Our target is a CMP/dCMP-type deaminase domain-containing protein: MADETIVLNQLDEARLARQLKWDRRFLEIAQKVADWSKDPSTKVGTIIIDRNNRLVSTGYNGFPQGVLDLPERYNDRNAKYSMIIHSELNAIIFAKRDLRGYTLYSYPLQPCDRCAGPIIQTGIKRCVAPPCPPDKDTRWQKSFQVAQTMFKEAGVRLDLIELSPKYLGGISA

Our starting nanobody, numbered sequentially along its chain, is: EVQLVESGGGVVQPGGSLRLSCVASRIPLRYFAFAWYRQTPGNQRDWLATIYSDGSTKYADSVKGRFTVSRDNAKNTVYLQMNSLRPEDTALYYCRDMSRGYWGQGTLVTVSS

Here is the predicted structure of the unmutated complex.
Amino acid sequence: MADETIVLNQLDEARLARQLKWDRRFLEIAQKVADWSKDPSTKVGTIIIDRNNRLVSTGYNGFPQGVLDLPERYNDRNAKYSMIIHSELNAIIFAKRDLRGYTLYSYPLQPCDRCAGPIIQTGIKRCVAPPCPPDKDTRWQKSFQVAQTMFKEAGVRLDLIELSPKYLGGISA
Amino acid sequence: EVQLVESGGGVVQPGGSLRLSCVASRIPLRYFAFAWYRQTPGNQRDWLATIYSDGSTKYADSVKGRFTVSRDNAKNTVYLQMNSLRPEDTALYYCRDMSRGYWGQGTLVTVSS
């Protein structure tokens, strides 16, 4: 096993630092996109980035275009569940192009099990999201564990990149 | 490939203390969150504690006040200090990298009279 704490050479650490810098930038964009959601309880934003770090698509959770955003629908759990389109799915649909090899960023949550399938079928290679707080309801943990299993088996990398709670607390979720 | 190696497990009497270590390779500790879990036979791994890159911590209610997670970025090592150990704390203890979900091999803690 490693005999010291030097686990990356200088070049590899520089690559990691660059990746983290861009991942945080893109998660901040996804956070801004999330703010556009009209869901009063859970606002989720997604962006899709090509191989050259170019923004390809955005999406937030919401009712389909043309479906009225009536407050009673968002406050009725059954109506909301039936009508809402997840941010990941919206970003995929709005992209209108081949997504093979691209990276998807979602905020504040990783893709759920229902979105993992469509993401895999697009050929997206990497998903990035903040880590789920470990004290969350087991229902959320089960859905995320299923998604993680699907991603692992399909060769889609999932990276969970933390943002400071203090920093995020100064910006409305 | 990230590697996590836990150590410090052993046999201890009720009320005793142990300190577990988790040495990380191929991942700089200071950028990422790390967590401790434990597992008894036939059960899922239970989350115990998380330490975030900014040094903040969270604990499961079952261990709050008895367990302390800490880190030494220079040694690329995460620690779990376990005090006031009880027989129900007997388990295989795992360190986990929260960014990609890598697990260590586990270190066995046995608390028995």

Nothing here has been measured; the structures and the effects on binding are all computed predictions.

We begin with aspartate in place of Arg100, in the nanobody's CDR3. Relative to the starting design, our first baseline, the mutation makes the predicted interaction weaker. The arginine forms a salt bridge with the target's Asp159, although it also sits near the target's positively charged Arg157. Aspartate might suit Arg157, but it would give up the bridge and could repel Asp159. That is only an inference, because this variant cannot be placed reliably on the target.

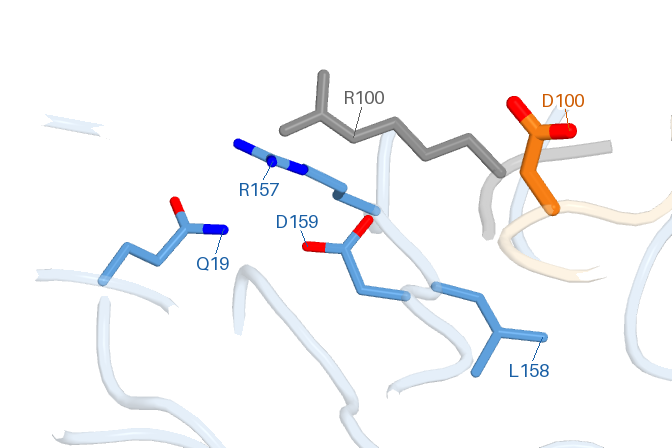
Aspartate (orange) in place of Arg100 (gray), with target residues including Arg157 and Asp159 in blue. Each close-up shows one of several predicted models, with close polar atoms joined by dashes; the text goes by what most predictions agree on, which may be fewer bonds.

With phenylalanine in place of Arg100, predicted binding is also weaker than for the baseline. The ring only grazes the target's Asp159 and has no charge to pair with it. Contacts appear elsewhere, including a hydrogen bond from the nanobody's Ser99 to the backbone of the target's Leu160, but they apparently cannot make up for the salt bridge. We keep the arginine.

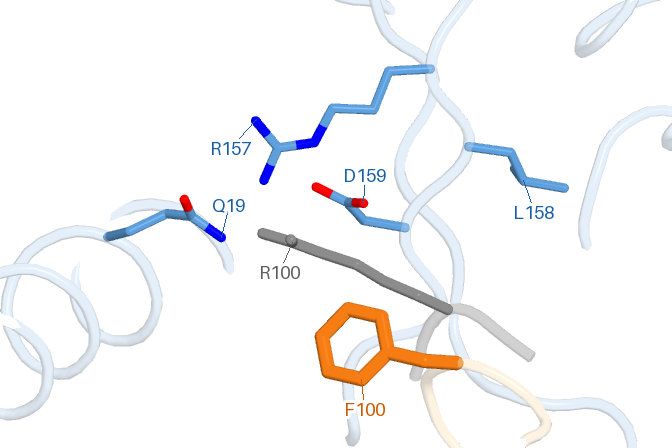
Phenylalanine in place of Arg100, with the target's Arg157, Leu158 and Asp159.

Now to CDR1. Taken on its own, valine in place of Pro28 appears neutral for predicted binding. Proline rests against the target's Leu8 and Leu16, while valine reaches only Leu16, which suggests that the Leu8 contact contributes little. The baseline is unchanged.

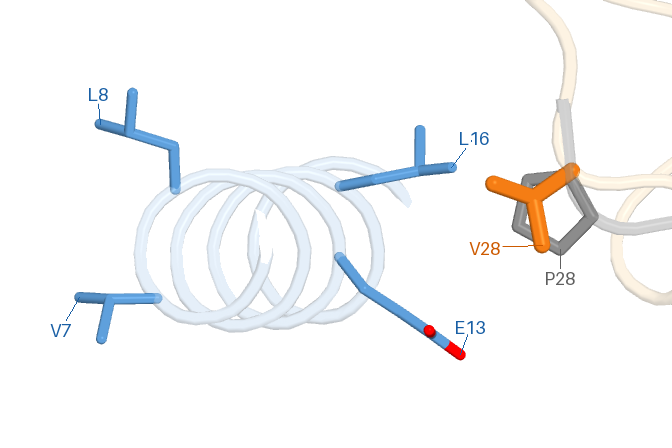
Valine in place of Pro28, with the target's Leu8, Glu13 and Leu16.

After we put serine in place of Phe32, in the same loop, the modelled complex is far less stable. Phenylalanine lies against the target's Leu16 and Leu20, a hydrophobic patch on a helix. A small polar side chain is probably a poor cover for that patch, though the serine variant yields no trustworthy arrangement to inspect. Phe32 stays.

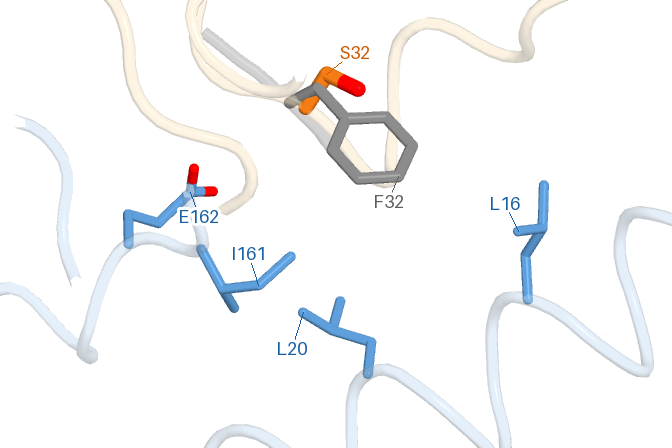
Serine in place of Phe32, with the target's Leu16, Leu20, Ile161 and Glu162.

Next door, methionine in place of Ala33 makes the predicted interaction stronger than the baseline's. Alanine offers a hydrogen bond from its backbone to the target's Glu162. Methionine preserves that bond and also nestles against the target's Pro131, Pro134 and Glu162, while the nanobody's framework residue Trp47 picks up a contact with the target's Asp135. The long, flexible side chain seems to fill space that alanine leaves empty. This variant becomes the baseline.

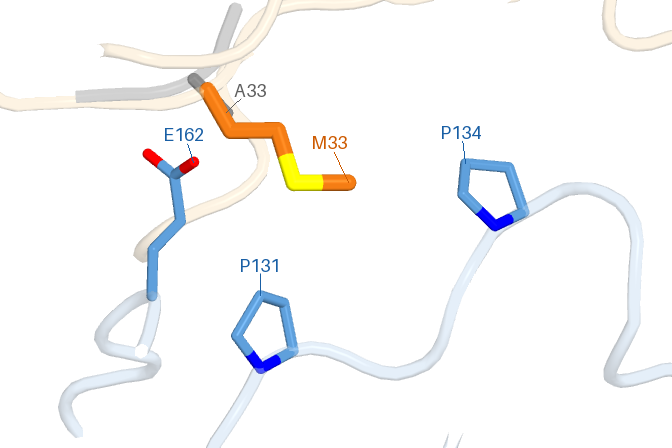
Methionine in place of Ala33, with the target's Pro131, Pro134 and Glu162.

With arginine in place of Tyr52, in CDR2, computed binding is stronger than for that new baseline. Tyrosine simply leans on the target's Glu162; arginine keeps the contact and adds a salt bridge. The nanobody's Met33 loses touch with the target's Pro134, but pairing the charges appears to be worth more. We carry Arg52 forward along with Met33.

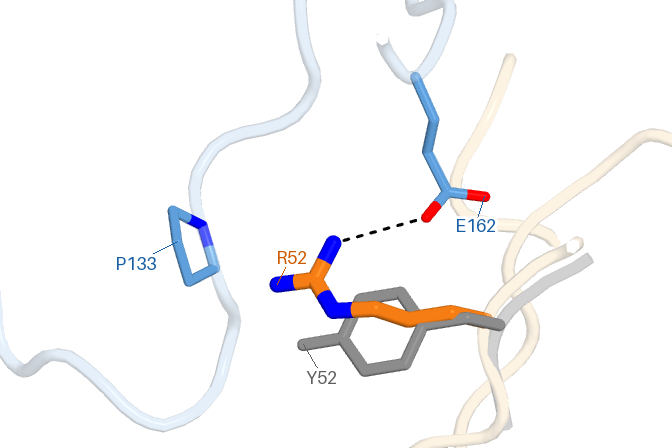
Arginine in place of Tyr52, with the target's Pro133 and Glu162.

Back in CDR1, alanine in place of Tyr31, taken alone, is predicted to disfavor binding. In the current baseline, tyrosine hydrogen-bonds to the target's Glu13 and lies across Glu13, Leu16 and Leu20. A ring with a polar tip suits this partly charged, partly greasy helix face. Alanine merely brushes the target's Leu20 and Arg24, so the lost coverage probably explains the result. We retain tyrosine.

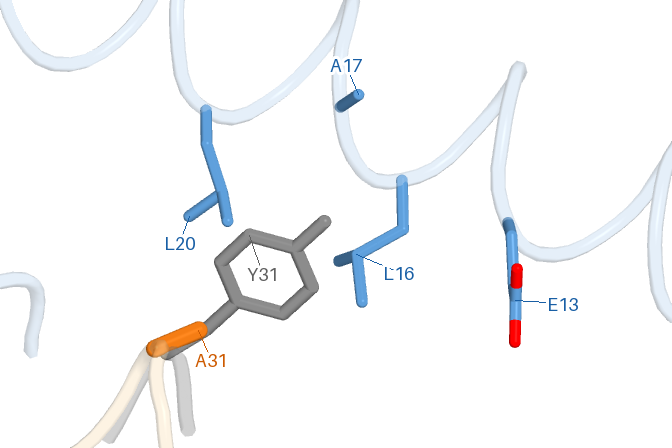
Alanine in place of Tyr31, with the target's Glu13, Leu16, Ala17 and Leu20.

We return to valine in place of Pro28, now with Met33 and Arg52 present. Following this mutation, the modelled complex is about as stable as the baseline. Once again the contact with the target's Leu16 survives and the one with Leu8 goes, at no evident cost. Proline remains.

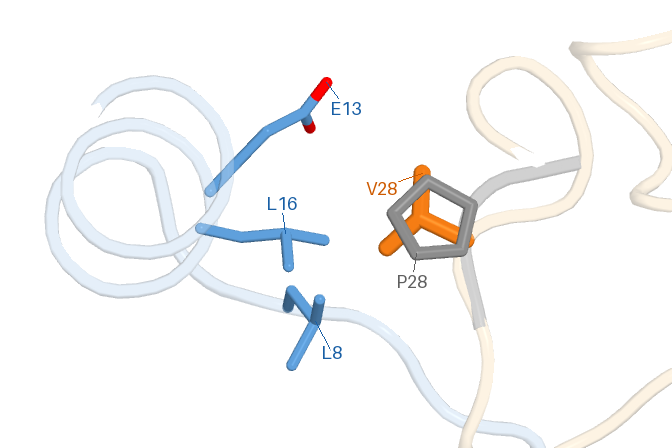
Valine in place of Pro28 in the updated baseline, with the target's Leu8, Glu13 and Leu16.

What about alanine in place of Met33, restoring the original residue? Relative to the baseline, it makes the predicted interaction weaker. Alanine still touches the target's Glu162 and keeps the backbone hydrogen bond, but it cannot reach Pro131. The nanobody's Lys58 also loses its contact with the target's Asp135 and its proximity to Lys136. Methionine's reach seems useful even without the Pro134 contact, so we keep it.

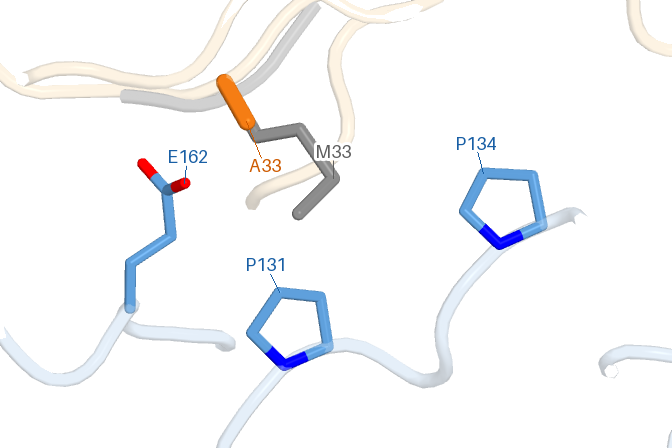
Alanine in place of Met33, with the target's Pro131, Pro134 and Glu162.

With serine in place of Tyr31, binding is expected to be weaker than for the baseline. Serine has a hydroxyl too, yet it makes no hydrogen bond to the target's Glu13 and only skims Leu16, Leu20 and Arg24. Together with the alanine variant, this suggests that the ring both covers the leucines and carries the hydroxyl out to its partner. Tyr31 stays.

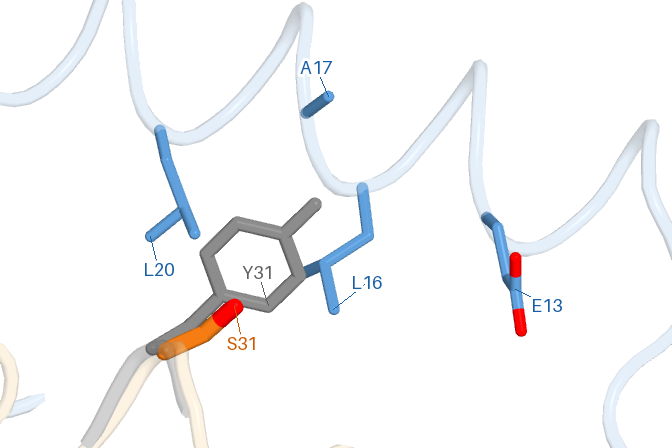
Serine in place of Tyr31, with the target's Glu13, Leu16, Ala17 and Leu20.

On its own, valine in place of Arg100 appears to disfavor binding in the prediction. The salt bridge to the target's Asp159 and the packing against Arg157 give way to glancing contacts with Gln148, Leu158 and Leu160. Elsewhere, the nanobody's Met33 and Ala35 meet the target's Pro134, while its Phe32 loses the target's Leu20. None of the replacements for Arg100 can pair with Asp159, which is the likeliest common explanation. We hold on to arginine.

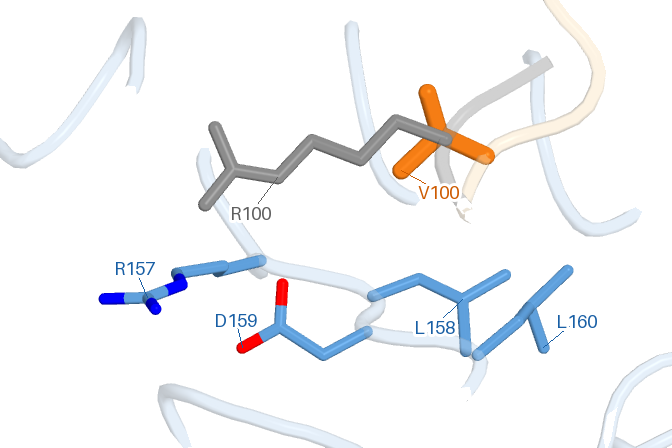
Valine in place of Arg100, with the target's Arg157, Leu158, Asp159 and Leu160.

Once we put glycine in place of Phe32, the computed complex is far less stable. With no side chain, the position lets go of the target's Leu16 and Leu20 and has only a faint contact with Glu162. Glycine may also loosen the loop, but the similarly large loss with serine points to the missing hydrophobic ring. The baseline stands.

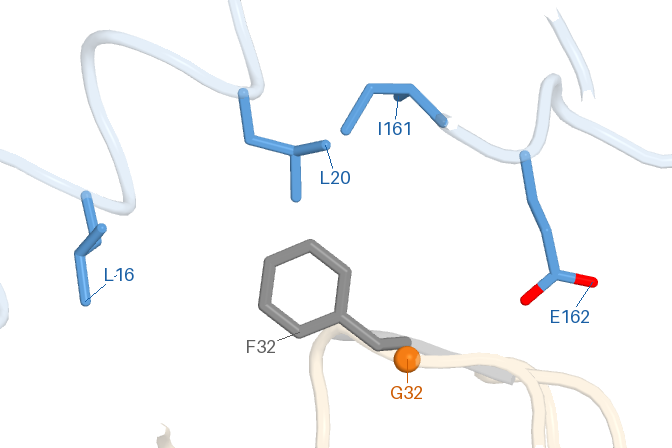
Glycine in place of Phe32, with the target's Leu16, Leu20, Ile161 and Glu162.

In CDR3, lysine in place of Ser99 weakens the predicted interaction relative to the baseline. Both residues form a backbone-to-backbone hydrogen bond with Leu160, in a strand of the target, and lysine adds a contact with the neighboring Asp159, though no salt bridge. The contacts do not explain this loss. We keep serine.

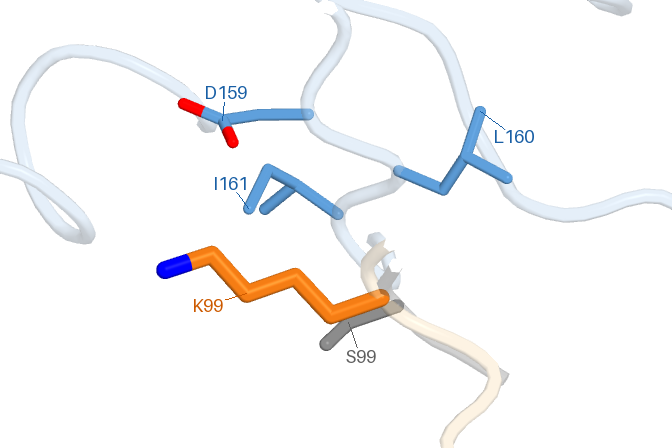
Lysine in place of Ser99, with the target's Asp159, Leu160 and Ile161.

With leucine in place of Gly101, further along CDR3, modelled binding is stronger than for the baseline. Glycine makes no lasting contact with the target, whereas leucine settles against the target's Gln148 and Leu160. The gain plausibly comes from burying nonpolar surface that was going unused. Leu101 joins the baseline.

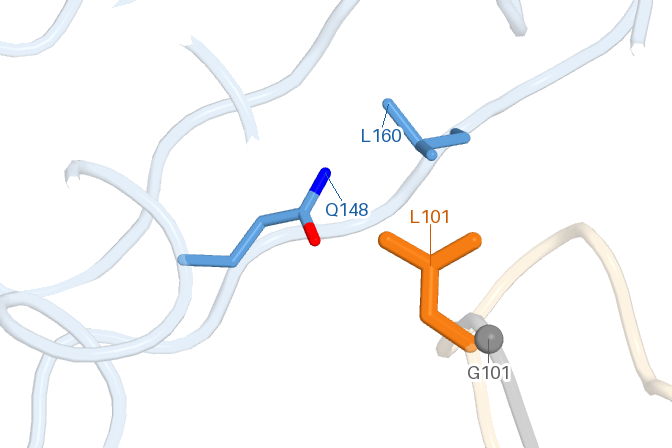
Leucine in place of Gly101, with the target's Gln148 and Leu160.

Taken by itself, glycine in place of Ser53, in CDR2, is predicted to disfavor binding strongly. Serine hydrogen-bonds to the target's Glu162 through both backbone and side chain, and glycine keeps only the backbone bond. The nanobody also loses the hydrogen bonds from Tyr31 to the target's Glu13 and from Met33 to Glu162, along with the packing of Arg100 against the target's Arg157, although Ser99 gains a bond to the backbone of the target's Leu160. Such scattered losses suggest that this small hydroxyl helps seat the whole nanobody. Ser53 stays.

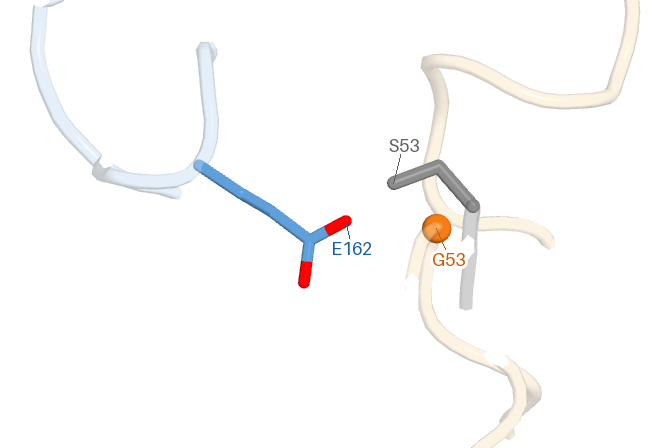
Glycine in place of Ser53, with the target's Glu162.

The best design overall carries methionine in place of Ala33, arginine in place of Tyr52 and leucine in place of Gly101, and it is predicted to bind far better than the starting nanobody. Its sequence is: EVQLVESGGGVVQPGGSLRLSCVASRIPLRYFMFAWYRQTPGNQRDWLATIRSDGSTKYADSVKGRFTVSRDNAKNTVYLQMNSLRPEDTALYYCRDMSRLYWGQGTLVTVSS

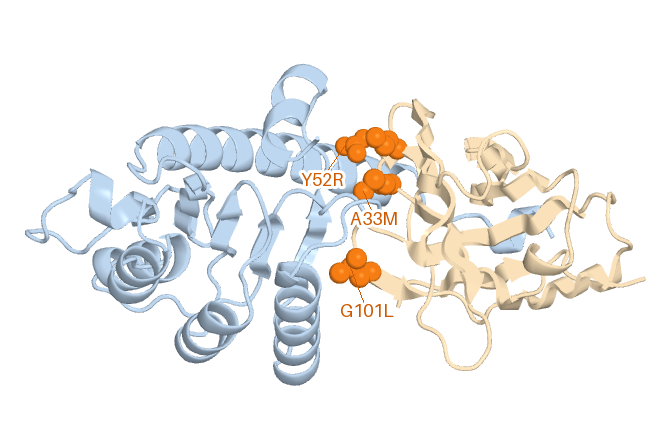
The final complex, with the target in pale blue, the nanobody in pale orange, and its Met33, Arg52 and Leu101 side chains as orange spheres.

So what does this target want from a binder? Against its helix bearing Glu13, Leu16 and Leu20, the predictions favor the nanobody's large aromatic residues, Tyr31 and especially Phe32. Around the target's Glu162, they favor a positive charge at nanobody position 52, a hydroxyl at 53, and a long hydrophobic side chain at 33 that reaches the target's Pro131. Along the target's strand, they favor arginine at nanobody position 100 to pair with Asp159, flanked by Ser99 with its backbone bond to Leu160 and by a hydrophobic side chain at 101 to cover that same leucine.

Nanobody position 28 accepts proline or valine about equally. What the predictions advise against is shrinking the CDR1 aromatics or Met33, removing the hydroxyl of Ser53, giving up the positive charge of Arg100, or putting lysine at position 99.